# Mutating a nanobody against a bacterial nucleotidyl transferase domain

Target, a bacterial polymerase nucleotidyl transferase domain-containing protein: MDSRADIIEQLKIFRKNLEKRIHVDRVIFFGSRVSGGPGGDSDIDLIVVSEDFAGKRFRHRPLGFYDYWTLEYPVDFLCYTTEEFDKLKDQVTIVRNAVDTGVEIS

Starting nanobody (both chains are numbered sequentially): EVQLVESGGGLVQAGGSLRLSCAASGSGFTILEMGWYRQAPGKQRVVVASIFYNGKLLYSNSVKGRFTISRDNAKNTVYLQMNSLKPEDTAVYYCWLLDEDMDLYWGQGTQVTVSS

Co-folded model of the target and the binder:
Amino acid sequence: MDSRADIIEQLKIFRKNLEKRIHVDRVIFFGSRVSGGPGGDSDIDLIVVSEDFAGKRFRHRPLGFYDYWTLEYPVDFLCYTTEEFDKLKDQVTIVRNAVDTGVEIS
Amino acid sequence: EVQLVESGGGLVQAGGSLRLSCAASGSGFTILEMGWYRQAPGKQRVVVASIFYNGKLLYSNSVKGRFTISRDNAKNTVYLQMNSLKPEDTAVYYCWLLDEDMDLYWGQGTQVTVSS
């Protein structure tokens, strides 16, 4: 069972590998595994921000990301362009919640 | 264009339950996220709960364990089951919808009043 710090270090490696394919502005780790919610095997929740998602349907943006996923947990990728992220972070949405409570992966 | 119609509000005693509904109608949209915020008199609007297109749920800490959000995709409708209601839950509850074009829509609200 990985500690939160171990998961964060693995996510940094994921971000580094993803950056080989797309420009990554931000990665935010959020959700129950950050806030201490129930279920130790719940999904890892990530927001990924990149201008390279422009012109792609929201649901198709994480296509190919699983090639870089080496962690032993399921993951949900929520992929936004920089412009979309900037619009939504100040609204009553999941993006604002993730900004307020999540951990930046640098 | 999207229209949202909330229903199910009302007056209830503390400890009671209510179920809110929000139906989305219209054309030319694909839902990414639907949810609820509330606004008590003289206060700012706050997040209550939301459900993302892939089933991911979000709850504010003040309602976790008491409220349950759910969705009927065939009807483009979300529900908020509100149990163990407290006077501090008194507010106008607004449904909102985020579509794939990142446009936000919200309804006119439904009043929930919890008496002591």

All structures, and all verdicts on whether binding rises, falls or holds, are computed rather than measured.

## Y53E and K56A

What happens when CDR2 gains an acid and loses a base?

Prediction: The mutant binds more tightly and becomes the best design so far. E53 keeps tyrosine's packing against target F58 and R59, adding a salt bridge and a backbone hydrogen bond to R59. A56 still touches target D76 but gives up lysine's salt bridges to D45 and D76. The binder also shifts, so neither mutation earns sole credit.

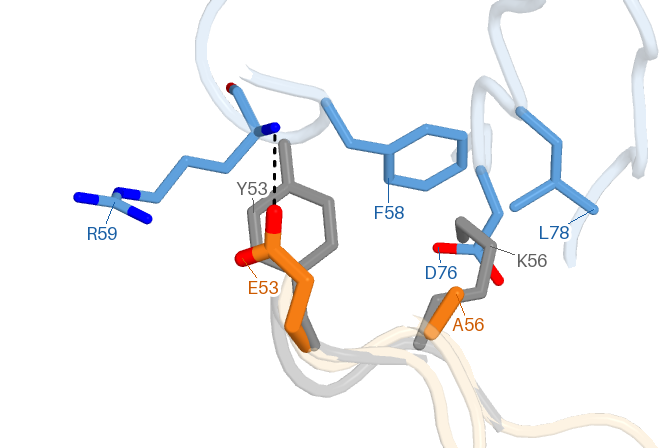
Y53E and K56A near target F58, R59 and D76, with the old binder overlaid on the new pose (old side chains gray, new orange, target blue). The close-ups each come from a single predicted structure, whose polar contacts are dashed; the text goes by what most predictions agree on, which may be fewer bonds.

## T30S and D101E

Do conservative swaps in CDR1 and CDR3 matter?

Prediction: Both are tolerated, with binding essentially unchanged, and neither is kept. Binder residue 30 makes no steady contact either way, and E101 preserves the backbone hydrogen bond to target K87.

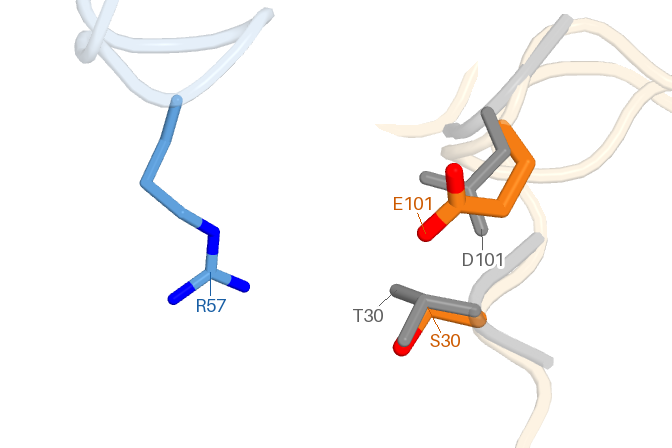
T30S and D101E, with target R57.

## E53M, N54G and L98N

What if two CDR2 positions and one in CDR3 change together?

Prediction: A large loss, with no reliable bound structure. Methionine cannot form E53's salt bridge, glycine removes the side chain lying against target F58 and R59, and asparagine is a polar substitute for leucine beside target L88. Any could contribute.

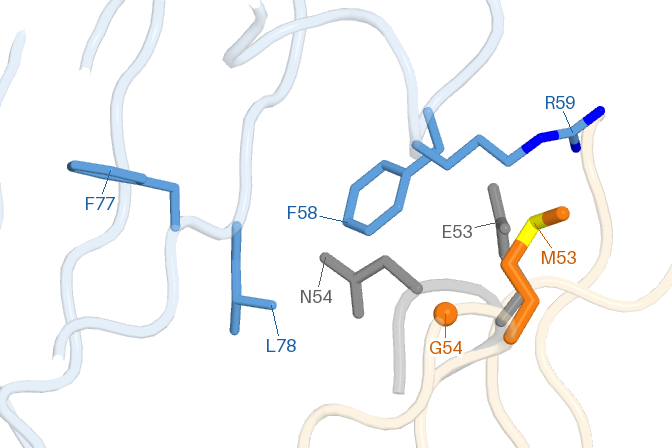
E53M and N54G overlaid on the earlier pose, near target F58, R59 and F77.

## S50P, E100A and L104F

How does a CDR2 proline fare alongside two CDR3 mutations?

Prediction: Binding is sharply reduced, and the pose is uncertain. S50 and E100 only graze the target, whereas L104 rests on target Q91 and T93. Proline may distort its strand, or phenylalanine may fit poorly.

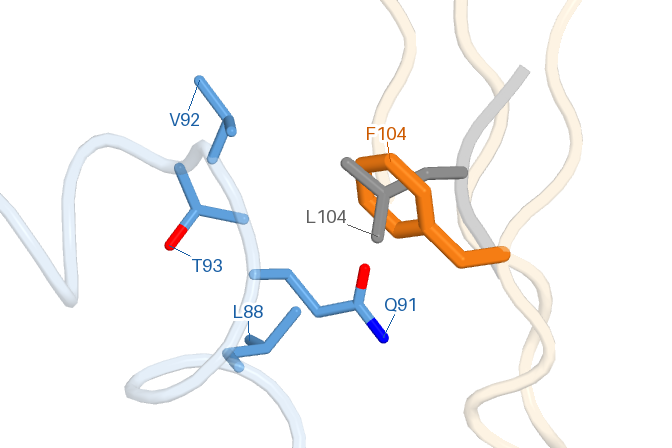
L104F beside target Q91, V92 and T93.

## E33Y and A56Y

Is there room for tyrosines in CDR1 and CDR2?

Prediction: The pair is very damaging, leaving no convincing complex. E33 brushes target I94 and A56 sits against target D76, so the rings may crowd these spots.

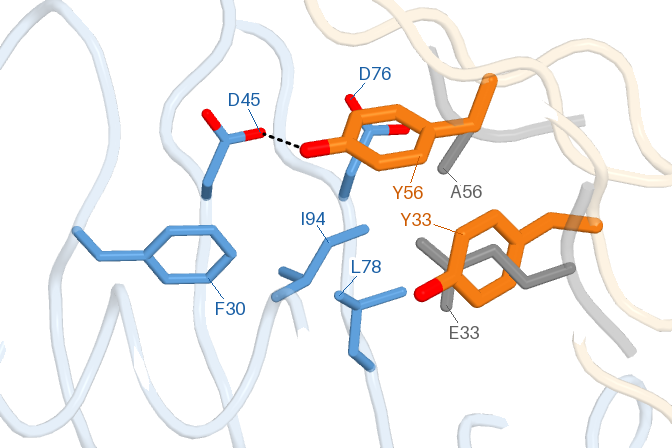
E33Y and A56Y near target D76 and I94.

## A56Q and L57P

What about glutamine and proline side by side in CDR2?

Prediction: The mutant binds much more weakly. Q56 still meets target D76, but P57 loses leucine's faint contact there, and E53 loses its salt bridge and hydrogen bond to target R59. This suggests a disturbed loop.

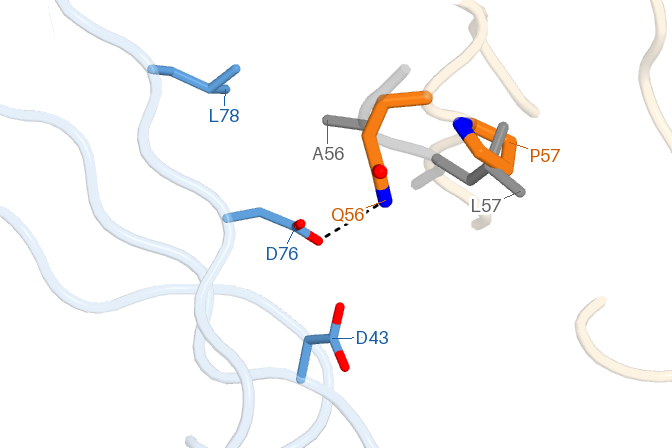
A56Q and L57P near target D76.

## F52Y, E53D and L104F

Can CDR2 take two close analogues while CDR3 gains a ring?

Prediction: Binding drops steeply, and no pose is dependable. Tyrosine adds a hydroxyl where F52 meets hydrophobic target F58 and L78, and aspartate may be too short for target R59. L104F is again a suspect.

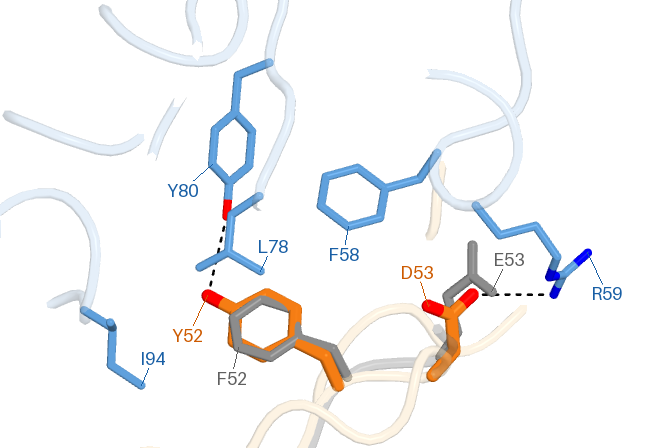
F52Y and E53D near target F58, R59 and L78.

## E33I, L57N and M102Q

What follows from changing polarity in all three loops?

Prediction: A major loss, without a trustworthy structure. E33 and L57 make only light contact, but M102 nestles among target Y80, E84, K87 and L88, where polar glutamine may be unwelcome.

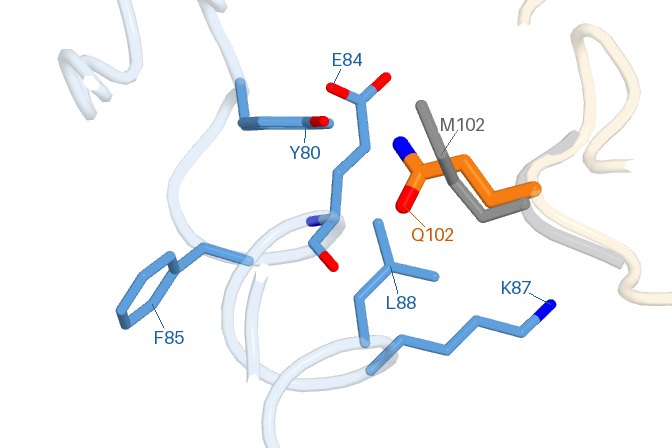
M102Q overlaid on the earlier pose, among target Y80, E84, K87 and L88.

## L98R and L104I

Are two CDR3 leucines replaceable?

Prediction: This pair is highly damaging, and the binder's placement is unclear. Arginine brings charge to a hydrophobic contact with target L88, a plausible cost. Isoleucine also changes the shape presented to target Q91 and T93.

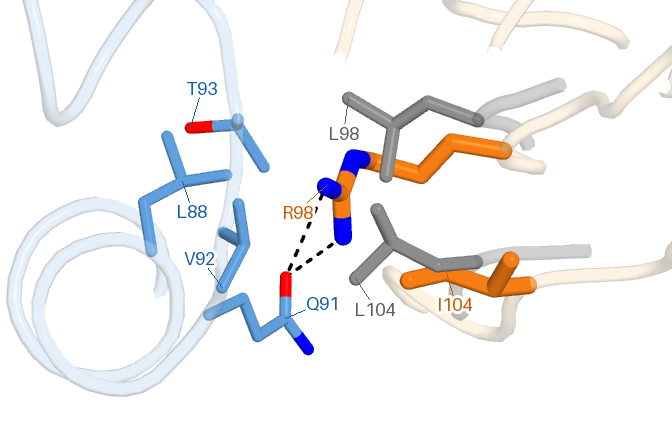
L98R and L104I near target L88, Q91 and T93.

## L32M, N54Q, E100S and M102V

What do four mutations across the three loops bring?

Prediction: A gain, making this the best design so far. M32 still packs against target F58, and Q54 retains asparagine's contacts, including a hydrogen bond to the target F77 backbone. S100 grazes target E84 instead of R57 and F58. V102 keeps hydrophobic contact with target L88 but loses Y80.

E53 now reaches target R57, yet its salt bridge to R59 disappears, as do CDR3's polar bonds to target K87. The contacts do not readily explain the gain.

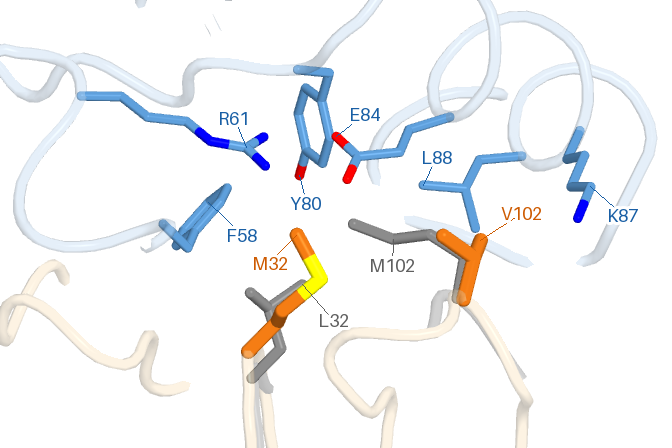
L32M and M102V near target F58, E84, K87 and L88.

## I31P, M32L and Q54G

What if leucine returns to CDR1, along with a proline and a CDR2 glycine?

Prediction: Binding is greatly reduced, with no credible pose. I31 has no steady contact and L32 served in earlier designs. Likelier causes are proline reshaping CDR1 or glycine removing Q54's packing against target F58 and R59.

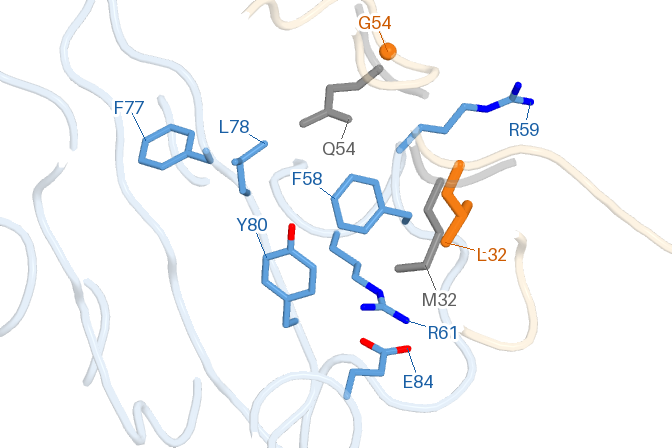
M32L and Q54G overlaid on the earlier pose, near target F58, R59 and F77.

## L57I, L58I and L104M

Does it matter which hydrophobic residues replace three leucines?

Prediction: The mutant binds more tightly and is now the best design so far. I57 still grazes target D76, and M104 still meets target Q91. I58 adds target D45 to leucine's contacts with F30 and I94. In the framework, Y37 gains a hydrogen bond to the target V92 backbone, while W96 and W106 lose packing nearby. A subtly better fit may be responsible.

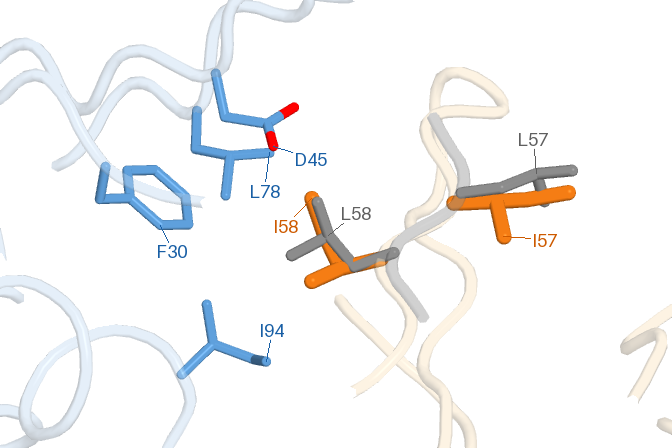
L57I and L58I near target F30, D45 and I94.

## S50R, F52Q and S100D

How do two new charges and an amide fare?

Prediction: They are severely damaging, and no bound arrangement is reliable. Glutamine replaces the ring that packs against target F58, L78 and I94. Arginine adds bulk beside target I94, and aspartate may repel target E84.

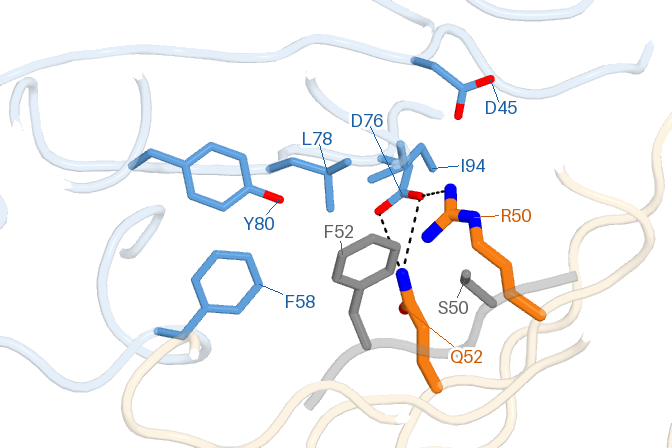
S50R and F52Q near target F58, L78 and I94.

## T30Y, F52V and I58V

What if CDR1 gains bulk while CDR2 sheds it?

Prediction: A large loss. Y30 gains packing on target R57 and F58 and a backbone hydrogen bond to R59. However, V52 no longer reaches target F58, V58 leaves target F30 and D45, and Y37 loses its hydrogen bond. The new contacts apparently cannot compensate.

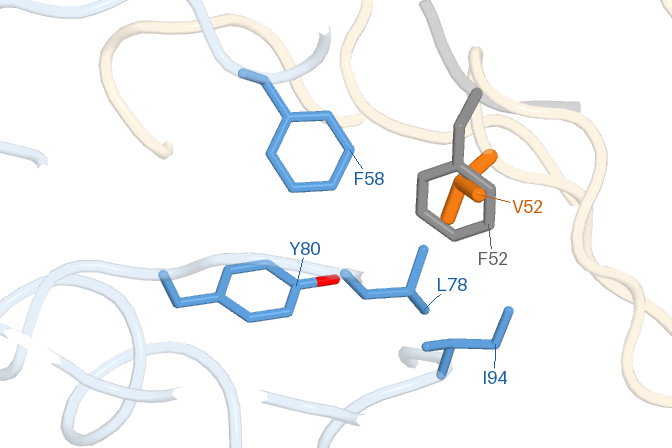
F52V near target F58, L78 and I94.

## A56G, I57Y, S100T and V102S

What comes of two mutations each in CDR2 and CDR3?

Prediction: The mutant binds far more weakly. G56 and Y57 lose touch with target D76, while T100 changes little. S102 gains a backbone hydrogen bond to target K87 but abandons L88. Binder Y37 and Q54 also lose hydrogen bonds, suggesting a wider disturbance.

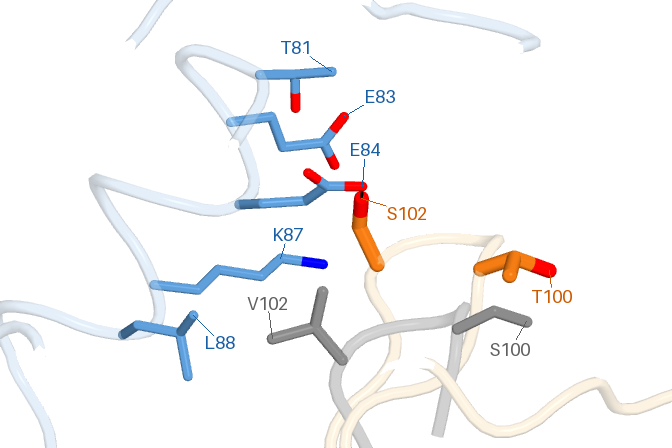
S100T and V102S near target E84, K87 and L88.

## E33A, F52V and E53M

Can nonpolar side chains replace two glutamates and a ring?

Prediction: Binding falls sharply, and the complex is poorly defined. E33 makes little contact, but valine shrinks F52's hydrophobic surface, and methionine cannot keep the salt bridge E53 now makes with target R57.

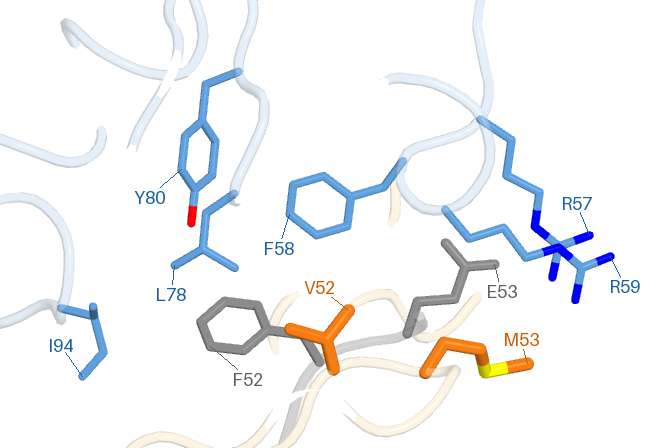
F52V and E53M overlaid on the earlier pose, near target R57, F58 and R59.

## T30I, M32L, E53Y and A56R

What about restoring L32 and Y53 while adding isoleucine and arginine?

Prediction: A heavy loss, with an uncertain pose. T30 only brushes target R57, and leucine previously met target F58 as M32 does. Tyrosine forfeits the salt bridge to target R57. Arginine could pair with target D76 but may not fit this pose.

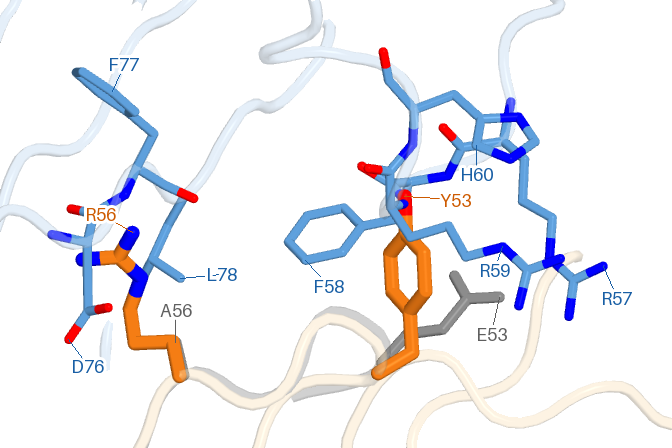
E53Y and A56R overlaid on the earlier pose, near target R57, R59 and D76.

## The best design overall

The best design carries L32M, Y53E, N54Q, K56A, L57I, L58I, E100S, M102V and L104M. It has a confidently modelled interface and is predicted to bind much more tightly than the start.

Final sequence: EVQLVESGGGLVQAGGSLRLSCAASGSGFTIMEMGWYRQAPGKQRVVVASIFEQGAIIYSNSVKGRFTISRDNAKNTVYLQMNSLKPEDTAVYYCWLLDSDVDMYWGQGTQVTVSS

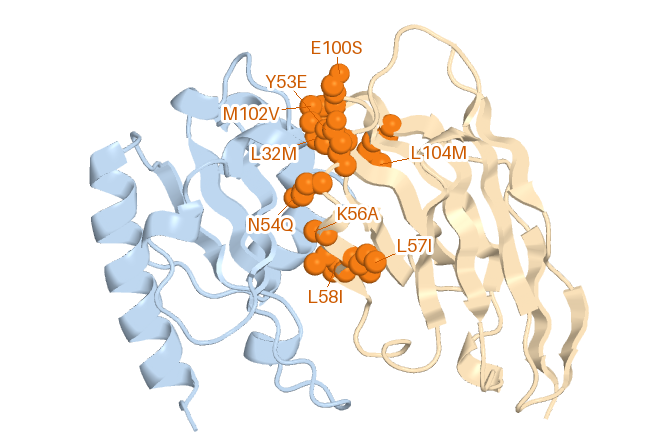
The final complex, with the target pale blue, the binder pale orange and mutated side chains as orange spheres.

## What this target wants

Because the mutations come in groups, preferences at single positions remain inferences. The predictions favor a hydrophobic center: binder F52 against target F58, L78 and I94, flanked by binder M32 on target F58 and binder I58 on target F30 and I94. They favor glutamate at binder 53 for target R57 and R59, an amide at 54 beside the target F77 backbone, and alanine at 56.

In CDR3, they favor nonpolar L98 and V102 against target L88, and M104 against target Q91. The unmutated framework contributes too: Y37 and V47 meet target V92 and I94, N61 hydrogen-bonds to target S35, and K64 pairs with target D41.

The predictions disfavor combinations that replace binder F52 or E53, put glycine at 54, make 98 or 102 polar, or introduce proline into CDR1 or CDR2.